Side-chain changes in a minibinder for a bacterial PIN domain protein

We start with a helical minibinder of 72 residues, which rests its first two helices against a mostly helical face of its target, a bacterial PIN domain-containing protein.

Here is the target: MSNKARYVFDTNVIVSALLFEQGNPGQAFYKALDETEILLSEEVVREINDVLSRERFDRYVAWKEREQFLQLLIRETTLVKITEEIQECRDPKDDKFLELAVSGGASHLITGNPDLLALDPFRGIRILTPKQFLDSLTEHK

And here is the starting design: QRELMRRLAAVYVKVAEQFLESGDPEKAEAGRELFEEAVDLYEEAGLSEAARKTSEYVEKAAALVERLRREQ

The two are predicted to dock like this:
């Protein structure tokens, strides 16, 4: 049985990991794939699929590579059924990340969104930036 | 949108097929669940024939899971 902590990443962090793998979002996401159990919900997956399907990315990343990244996500993460409705965020579209974290028993939510960060801690869930997550790994003694 | 749902369903099917080929009963169960998600997406997109065909794989995956668990 895995002892890995369960983490949620917001859509922007995940998409940034594909596009800018050297940045903090990319480093955080790929490190978390190795060391945590990353959770997704159907609503979050649909949002990622929508963003990755946008034509403006065609000149930077071929569709086949974006599709392969989506396959990686579905293969390597855990899909969670949402069991609780939450209405806490200034933008209601962001509530889905809290719903996922609570329904999936996540300990952490990784995001650059200030509105989500302002809710830290949410029901015992720590809400950190990608940089804060990375720093927590290297500062462990 | 319907094309977005079709694309996502196709991804679910591809990953589910990979999971069924693993020989691991827990991956096979995850594959069965992905086939179910793909059926739902195809139905939502109005792609009834794709949904029907994918539903057959849900049943095949369920049988495979039971067989693999018995062999464990």
């Amino acid at each position: 049985m895995s002892n890995k902590a369960r983490y949620v990443f917001d859509t922007n962090v995940i998409v940034s990991a594909l596009l800018f793998e050297q940045g903090n979002p990319g480093q955080a996401f790929y490190k978390a794939l190795d060391e945590t159990e990353i959770l997704l919900s159907e609503e979050v997956v649909r949002e990622i699929n929508d963003v990755l399907s946008r034509e403006r990315f065609d000149r930077y990343v071929a569709w086949k590579e974006r599709e392969q990244f989506l396959q990686l996500l579905i293969r390597e993460t855990t899909l969670v059924k949402i069991t609780e409705e939450i209405q806490e965020c200034r933008d209601p579209k962001d509530d889905k990340f809290l719903e996922l974290a609570v329904s999936g028993g996540a300990s952490h939510l990784i995001t650059g969104n200030p509105d989500l960060l302002a809710l830290d801690p949410f029901r015992g869930i720590r809400i950190l930036t990608p940089k804060q997550f990375l720093d927590s790994l290297t500062e462990h003694k | 949108q319907r094309e977005l749902m079709r694309r996502l369903a196709a991804v679910y099917v591809k990953v589910a097929e990979q999971f069924l080929e693993s020989g691991d009963p827990e991956k096979a169960e995850a594959g069965r669940e992905l086939f179910e998600e793909a059926v739902d997406l195809y139905e939502e997109a109005g792609l009834s024939e794709a949904a029907r065909k994918t539903s057959e794989y849900v049943e095949k995956a369920a049988a495979l899971v039971e067989r693999l668990r018995r062999e464990q």

The binder's first helix supplies most of the contact, lying across target V45, L70 and I74 and reaching W63 and R75. The second helix runs alongside and forms salt bridges to target R46 and K81. Nothing here is measured: every structure and every effect on binding is a computed prediction. At each step we make one change to the binder and compare the result with the baseline, meaning the best design so far.

1. Relative to the starting design, L8->D is predicted to strongly disfavor complex formation. L8, on the first helix, lies against target V45 and R46, whereas the aspartate variant cannot be placed reliably on the target. An acid might seem a good partner for R46, but losing the nonpolar contact and partly burying a charge probably cost more.

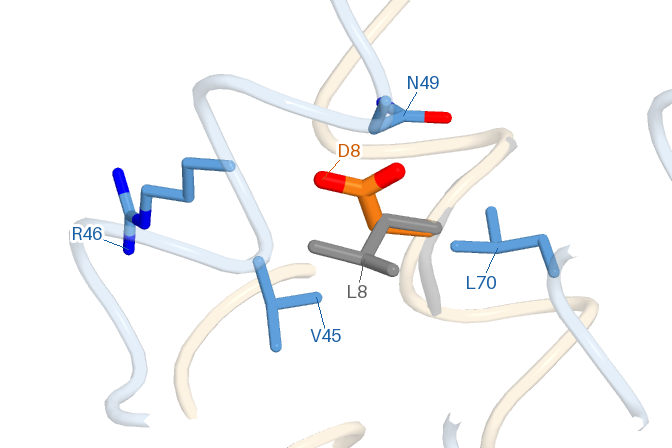
L8->D laid onto the baseline pose near target V45, R46, N49 and L70, with the old side chain gray, the new one orange and target residues blue. In every panel, a dashed line is a polar contact in that particular model; the text follows the consensus of the predictions, so the two can differ.

2. For V11->L, predicted affinity falls far below the baseline. V11 sits mid-interface on the first helix, against target L70 and Q71, and with leucine the binding arrangement becomes uncertain. Both side chains are hydrophobic, so the likely problem is shape: leucine reaches farther into a space that valine already fills.

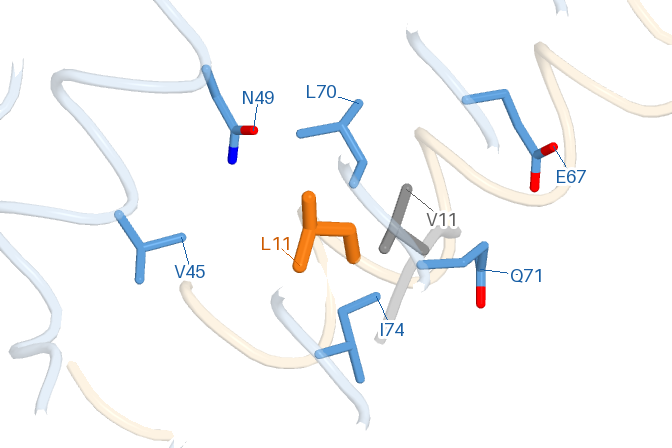
V11->L among target V45, N49, E67, L70, Q71 and I74.

3. In our calculations, R7->L is predicted to weaken binding greatly. R7, on the first helix, leans on target W63, while the leucine variant finds no dependable position. Arginine can lay its long chain and flat, charged tip against an aromatic ring, and a shorter nonpolar group is apparently no substitute.

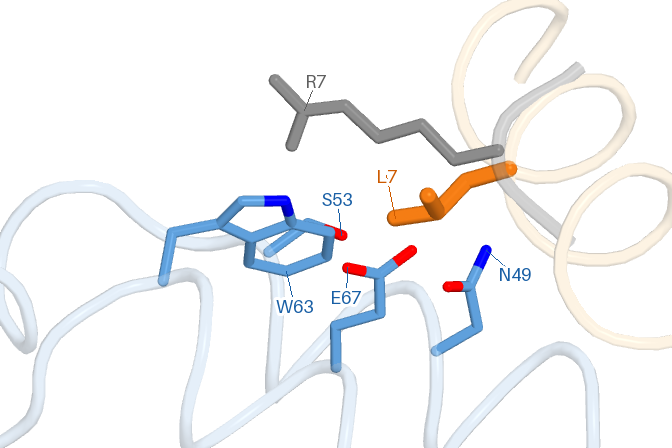
R7->L laid onto the baseline pose, with target N49, S53, W63 and E67.

4. Compared with the baseline, F19->W seems to leave predicted complex formation about the same. F19, toward the end of the first helix, rests on target R75. Tryptophan keeps that contact and also reaches I74, but the extra surface brings no evident benefit, so we keep phenylalanine.

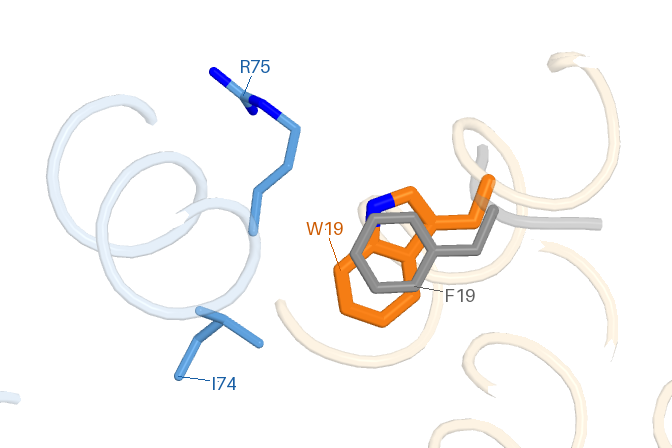
F19->W beside target I74 and R75.

5. With L41->A, expected affinity declines sharply. L41, on the second helix, only grazes target E42 and R46, yet alanine leaves us without a convincing complex. Such light contacts do not explain so large a loss; perhaps leucine also supports the packing of the binder's own helices.

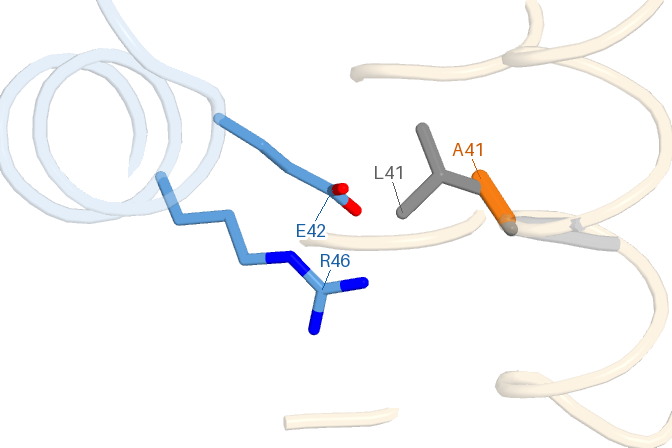
L41->A laid onto the baseline pose, with target E42 and R46.

6. R7->S is predicted to make binding much weaker. Where arginine lies against target W63, the serine variant has no well-defined placement. Serine is polar but very short, and together with the leucine result this suggests that the site needs reach, positive charge or both.

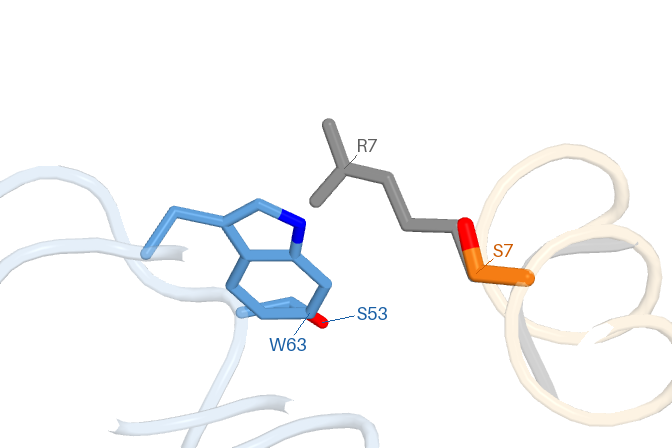
R7->S laid onto the baseline pose, with target S53 and W63.

7. Against the baseline, K14->G heavily disfavors the modelled complex. K14, on the first helix, makes a salt bridge with target E67 and lies along Q71. With glycine, the docking is unreliable. Glycine has no side chain for either interaction and also tends to loosen helices, and we cannot separate those effects here.

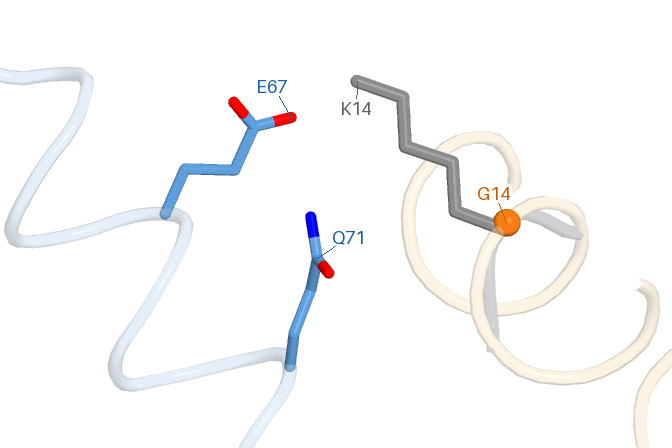
K14->G laid onto the baseline pose, with target E67 and Q71.

8. For L41->P, we see a large decline in computed affinity. Leucine's light touch on target E42 and R46 gives way to a complex too uncertain to read. Proline lacks the amide hydrogen that a helix uses for its backbone bonds, so it plausibly distorts the second helix.

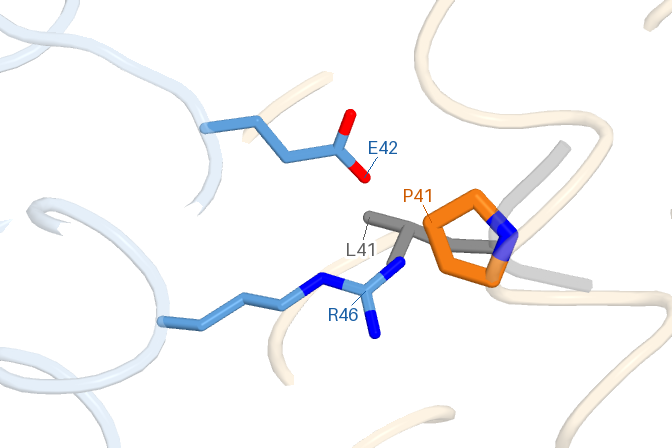
L41->P laid onto the baseline pose, with target E42 and R46.

9. The calculation predicts that E44->Y weakens binding by a wide margin. E44, on the second helix, forms a salt bridge with target R46, and the tyrosine variant settles into no clear arrangement. An aromatic ring can pair with arginine, but from this position the negative charge seems to matter, or the ring may simply not fit.

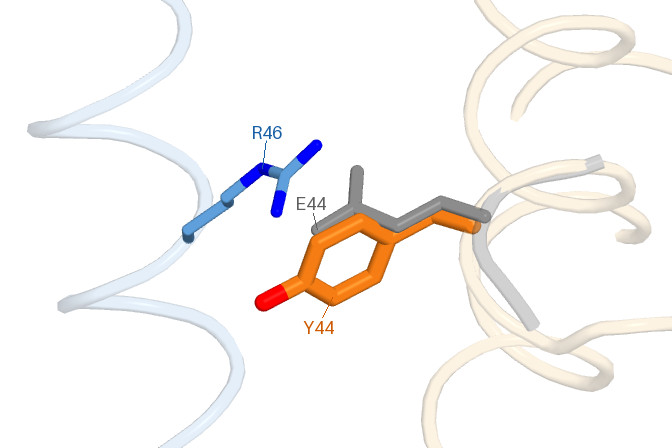
E44->Y laid onto the baseline pose, with target R46.

10. Relative to the baseline, A30->K is predicted to strongly favor complex formation. Position 30 is on the second helix, and neither alanine nor lysine makes a consistent contact with the target, so the contacts offer no explanation. An effect on the binder's own structure or charge balance is possible. We carry K30 forward in the new baseline.

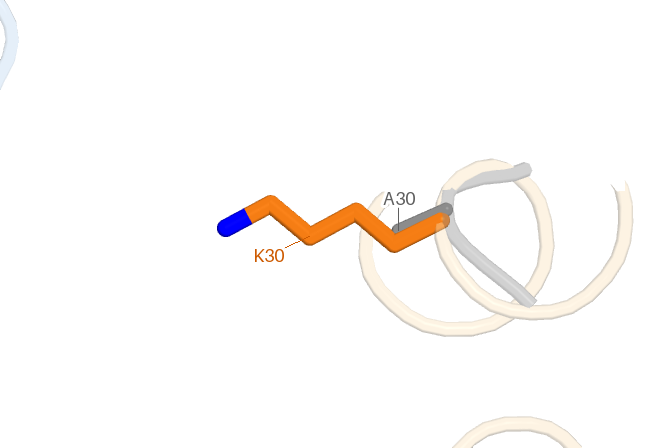
A30->K, with no target residue close enough to be drawn.

11. With L41->F, predicted affinity improves over that baseline. Leucine only brushes target E42 and R46, whereas phenylalanine sits firmly against both. The larger ring probably closes a gap, using the carbon stems of these charged side chains as a packing surface. F41 joins K30 in the baseline.

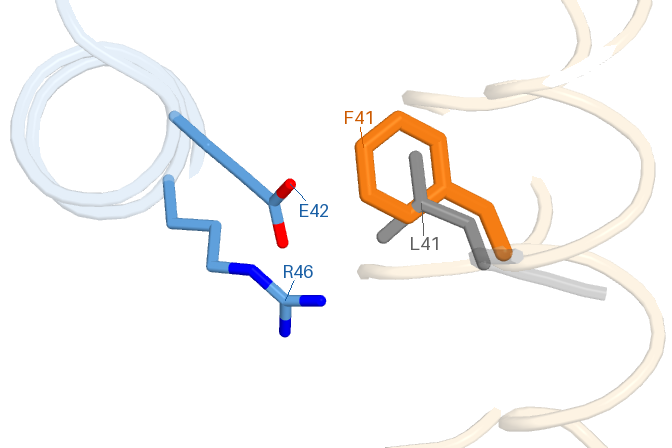
L41->F beside target E42 and R46.

12. Q18->Y is computed to weaken binding severely. In the current baseline, Q18 on the first helix hydrogen-bonds to target Q71 and R75; with tyrosine, no trustworthy complex emerges. A flexible amide can both donate and accept hydrogen bonds, and a bulky, rigid ring may be unable to match that geometry.

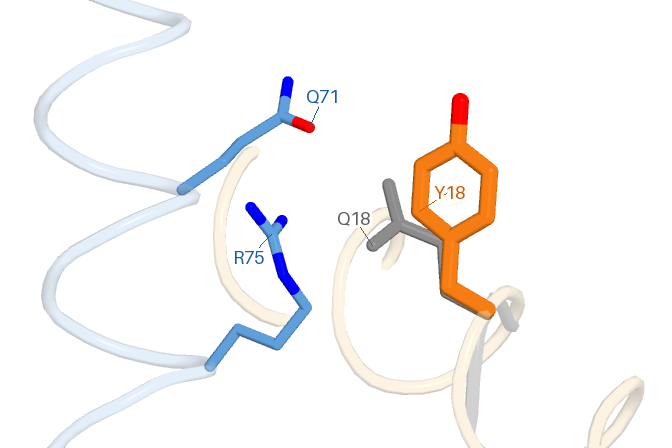
Q18->Y laid onto the baseline pose, with target Q71 and R75.

13. Compared with the baseline, V11->K is expected to make complex formation far less favorable. Valine nestles against target L70 and Q71, while the lysine variant has no secure placement, despite the acidic target E67 nearby. As with leucine, the extra length may be hard to accommodate, and lysine also brings a charge to bury.

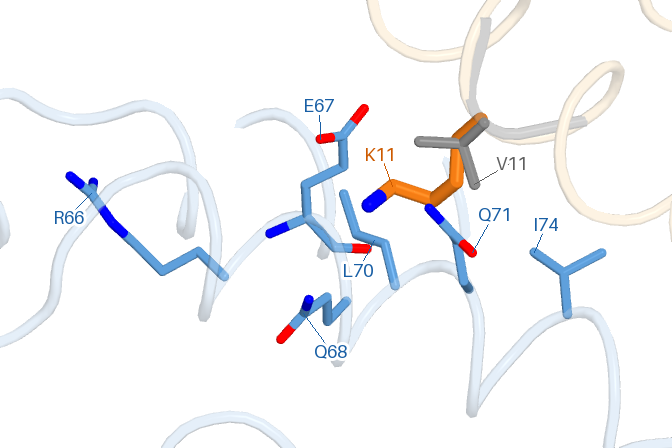
V11->K among target R66, E67, Q68, L70, Q71 and I74.

14. For F19->Y, modelled affinity declines from the baseline. The ring still rests on target R75, and the tyrosine adds a hydrogen bond to that residue's backbone. The contacts alone do not account for the decline, though the bond may fail to repay the cost of taking the hydroxyl out of water.

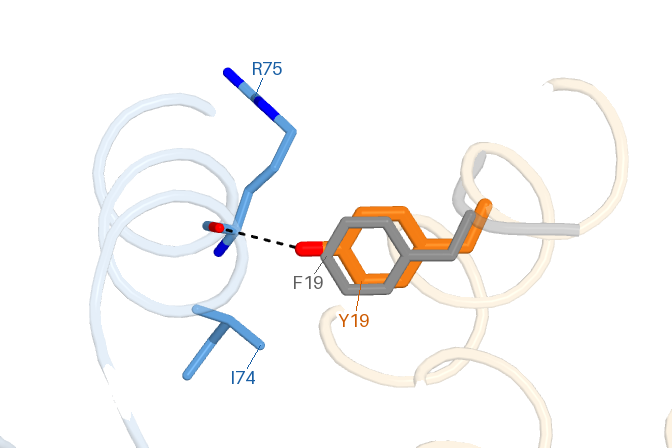
F19->Y beside target I74 and R75.

15. In our calculations, M5->Y is predicted to weaken binding. M5, early in the first helix, scarcely meets target R46 and N49. Tyrosine gains a hydrogen bond to R46, but binder E44 now lies close to target E42. Repulsion between those two acids may outweigh the new bond.

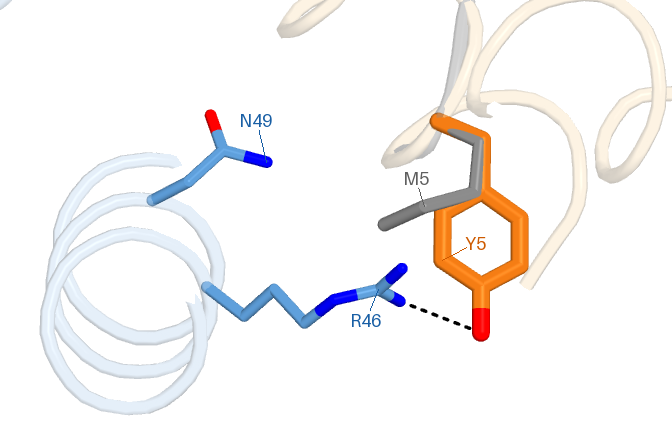
M5->Y beside target R46 and N49.

16. Relative to the baseline, L4->P is predicted to favor complex formation. The backbone hydrogen bond to target N49 survives, and side-chain contact shifts from target D50 to S53, although binder Q18 loses its bond to target R75. Proline is often comfortable in a helix's first turn, and here it may steady the start of the first helix. We add P4 to the baseline.

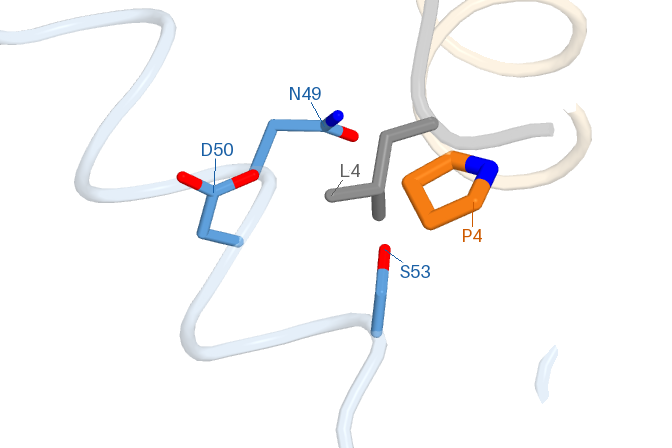
L4->P beside target N49, D50 and S53.

17. With L34->Y, expected affinity drops below the baseline. L34, on the second helix, touches target I74. Tyrosine keeps that contact, hydrogen-bonds to the I74 backbone and reaches target L79, while binder Q18 regains its bond to R75. However, binder Y12 loses contact with target V45, so the larger ring may be gaining at the edge by disturbing the center.

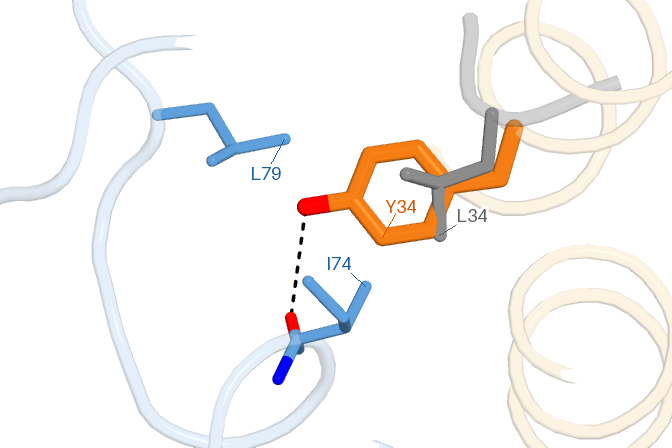
L34->Y beside target I74 and L79.

18. R7->K is predicted to weaken binding. Lysine still lies against target W63, and binder L8 picks up a contact with target R46, but binder K14 ends up near the like-charged target K64. The loss is milder than with leucine or serine on the earlier baseline, which suggests that a long, positive side chain does part of the job and arginine's flat tip does more.

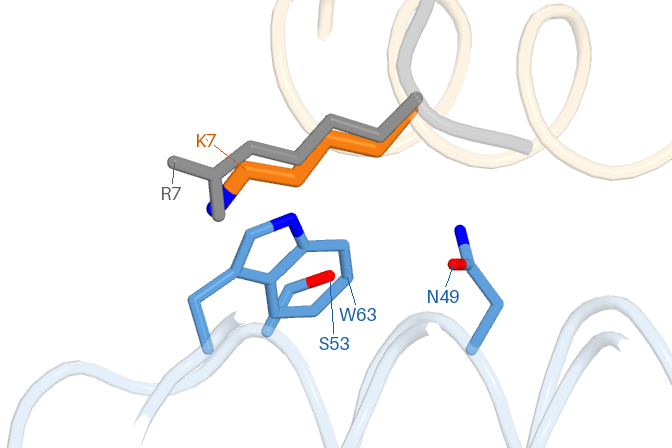
R7->K beside target N49, S53 and W63.

The best design overall is therefore L4->P/A30->K/L41->F, which is predicted to bind far better than the start.

Its sequence is: QREPMRRLAAVYVKVAEQFLESGDPEKAEKGRELFEEAVDFYEEAGLSEAARKTSEYVEKAAALVERLRREQ

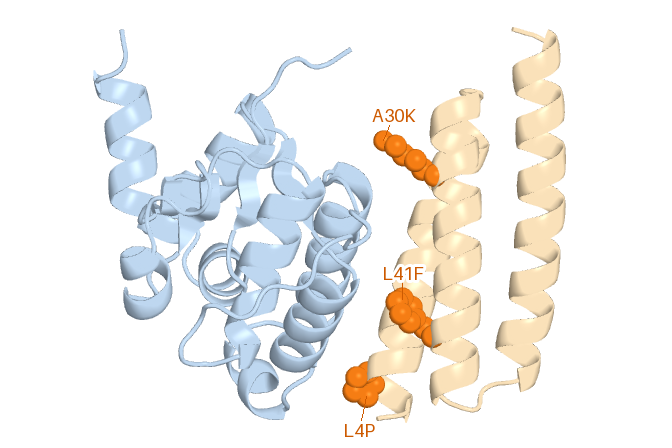
The whole final complex, with the target pale blue, the binder pale orange and the side chains of L4->P/A30->K/L41->F as orange spheres.

So what does this target want from a binder? The predictions favor a closely fitted, largely nonpolar center, with binder L8, V11, Y12, V15 and L34 covering target V45, L70 and I74. Among the side chains tried, that means leucine at 8 and 34 and compact valine at 11; the case for Y12 and V15 rests on contacts alone.

Around that center, they favor arginine at 7 against target W63, lysine at 14 opposite E67, glutamate at 44 opposite R46, and phenylalanine or tryptophan at 19 on R75. They also prefer phenylalanine at 41 against target E42 and R46, proline at 4 beside N49 and S53, and, for reasons the contacts leave open, lysine at 30.

They argue against putting charge into the center, shortening the side chains at 7 or 41, giving up the salt bridges at 14 and 44, and placing proline within the second helix. Tyrosine is also disfavored at 5, 18, 19 and 34, even where it adds a hydrogen bond, so judge any new contact by what happens to the rest of the interface.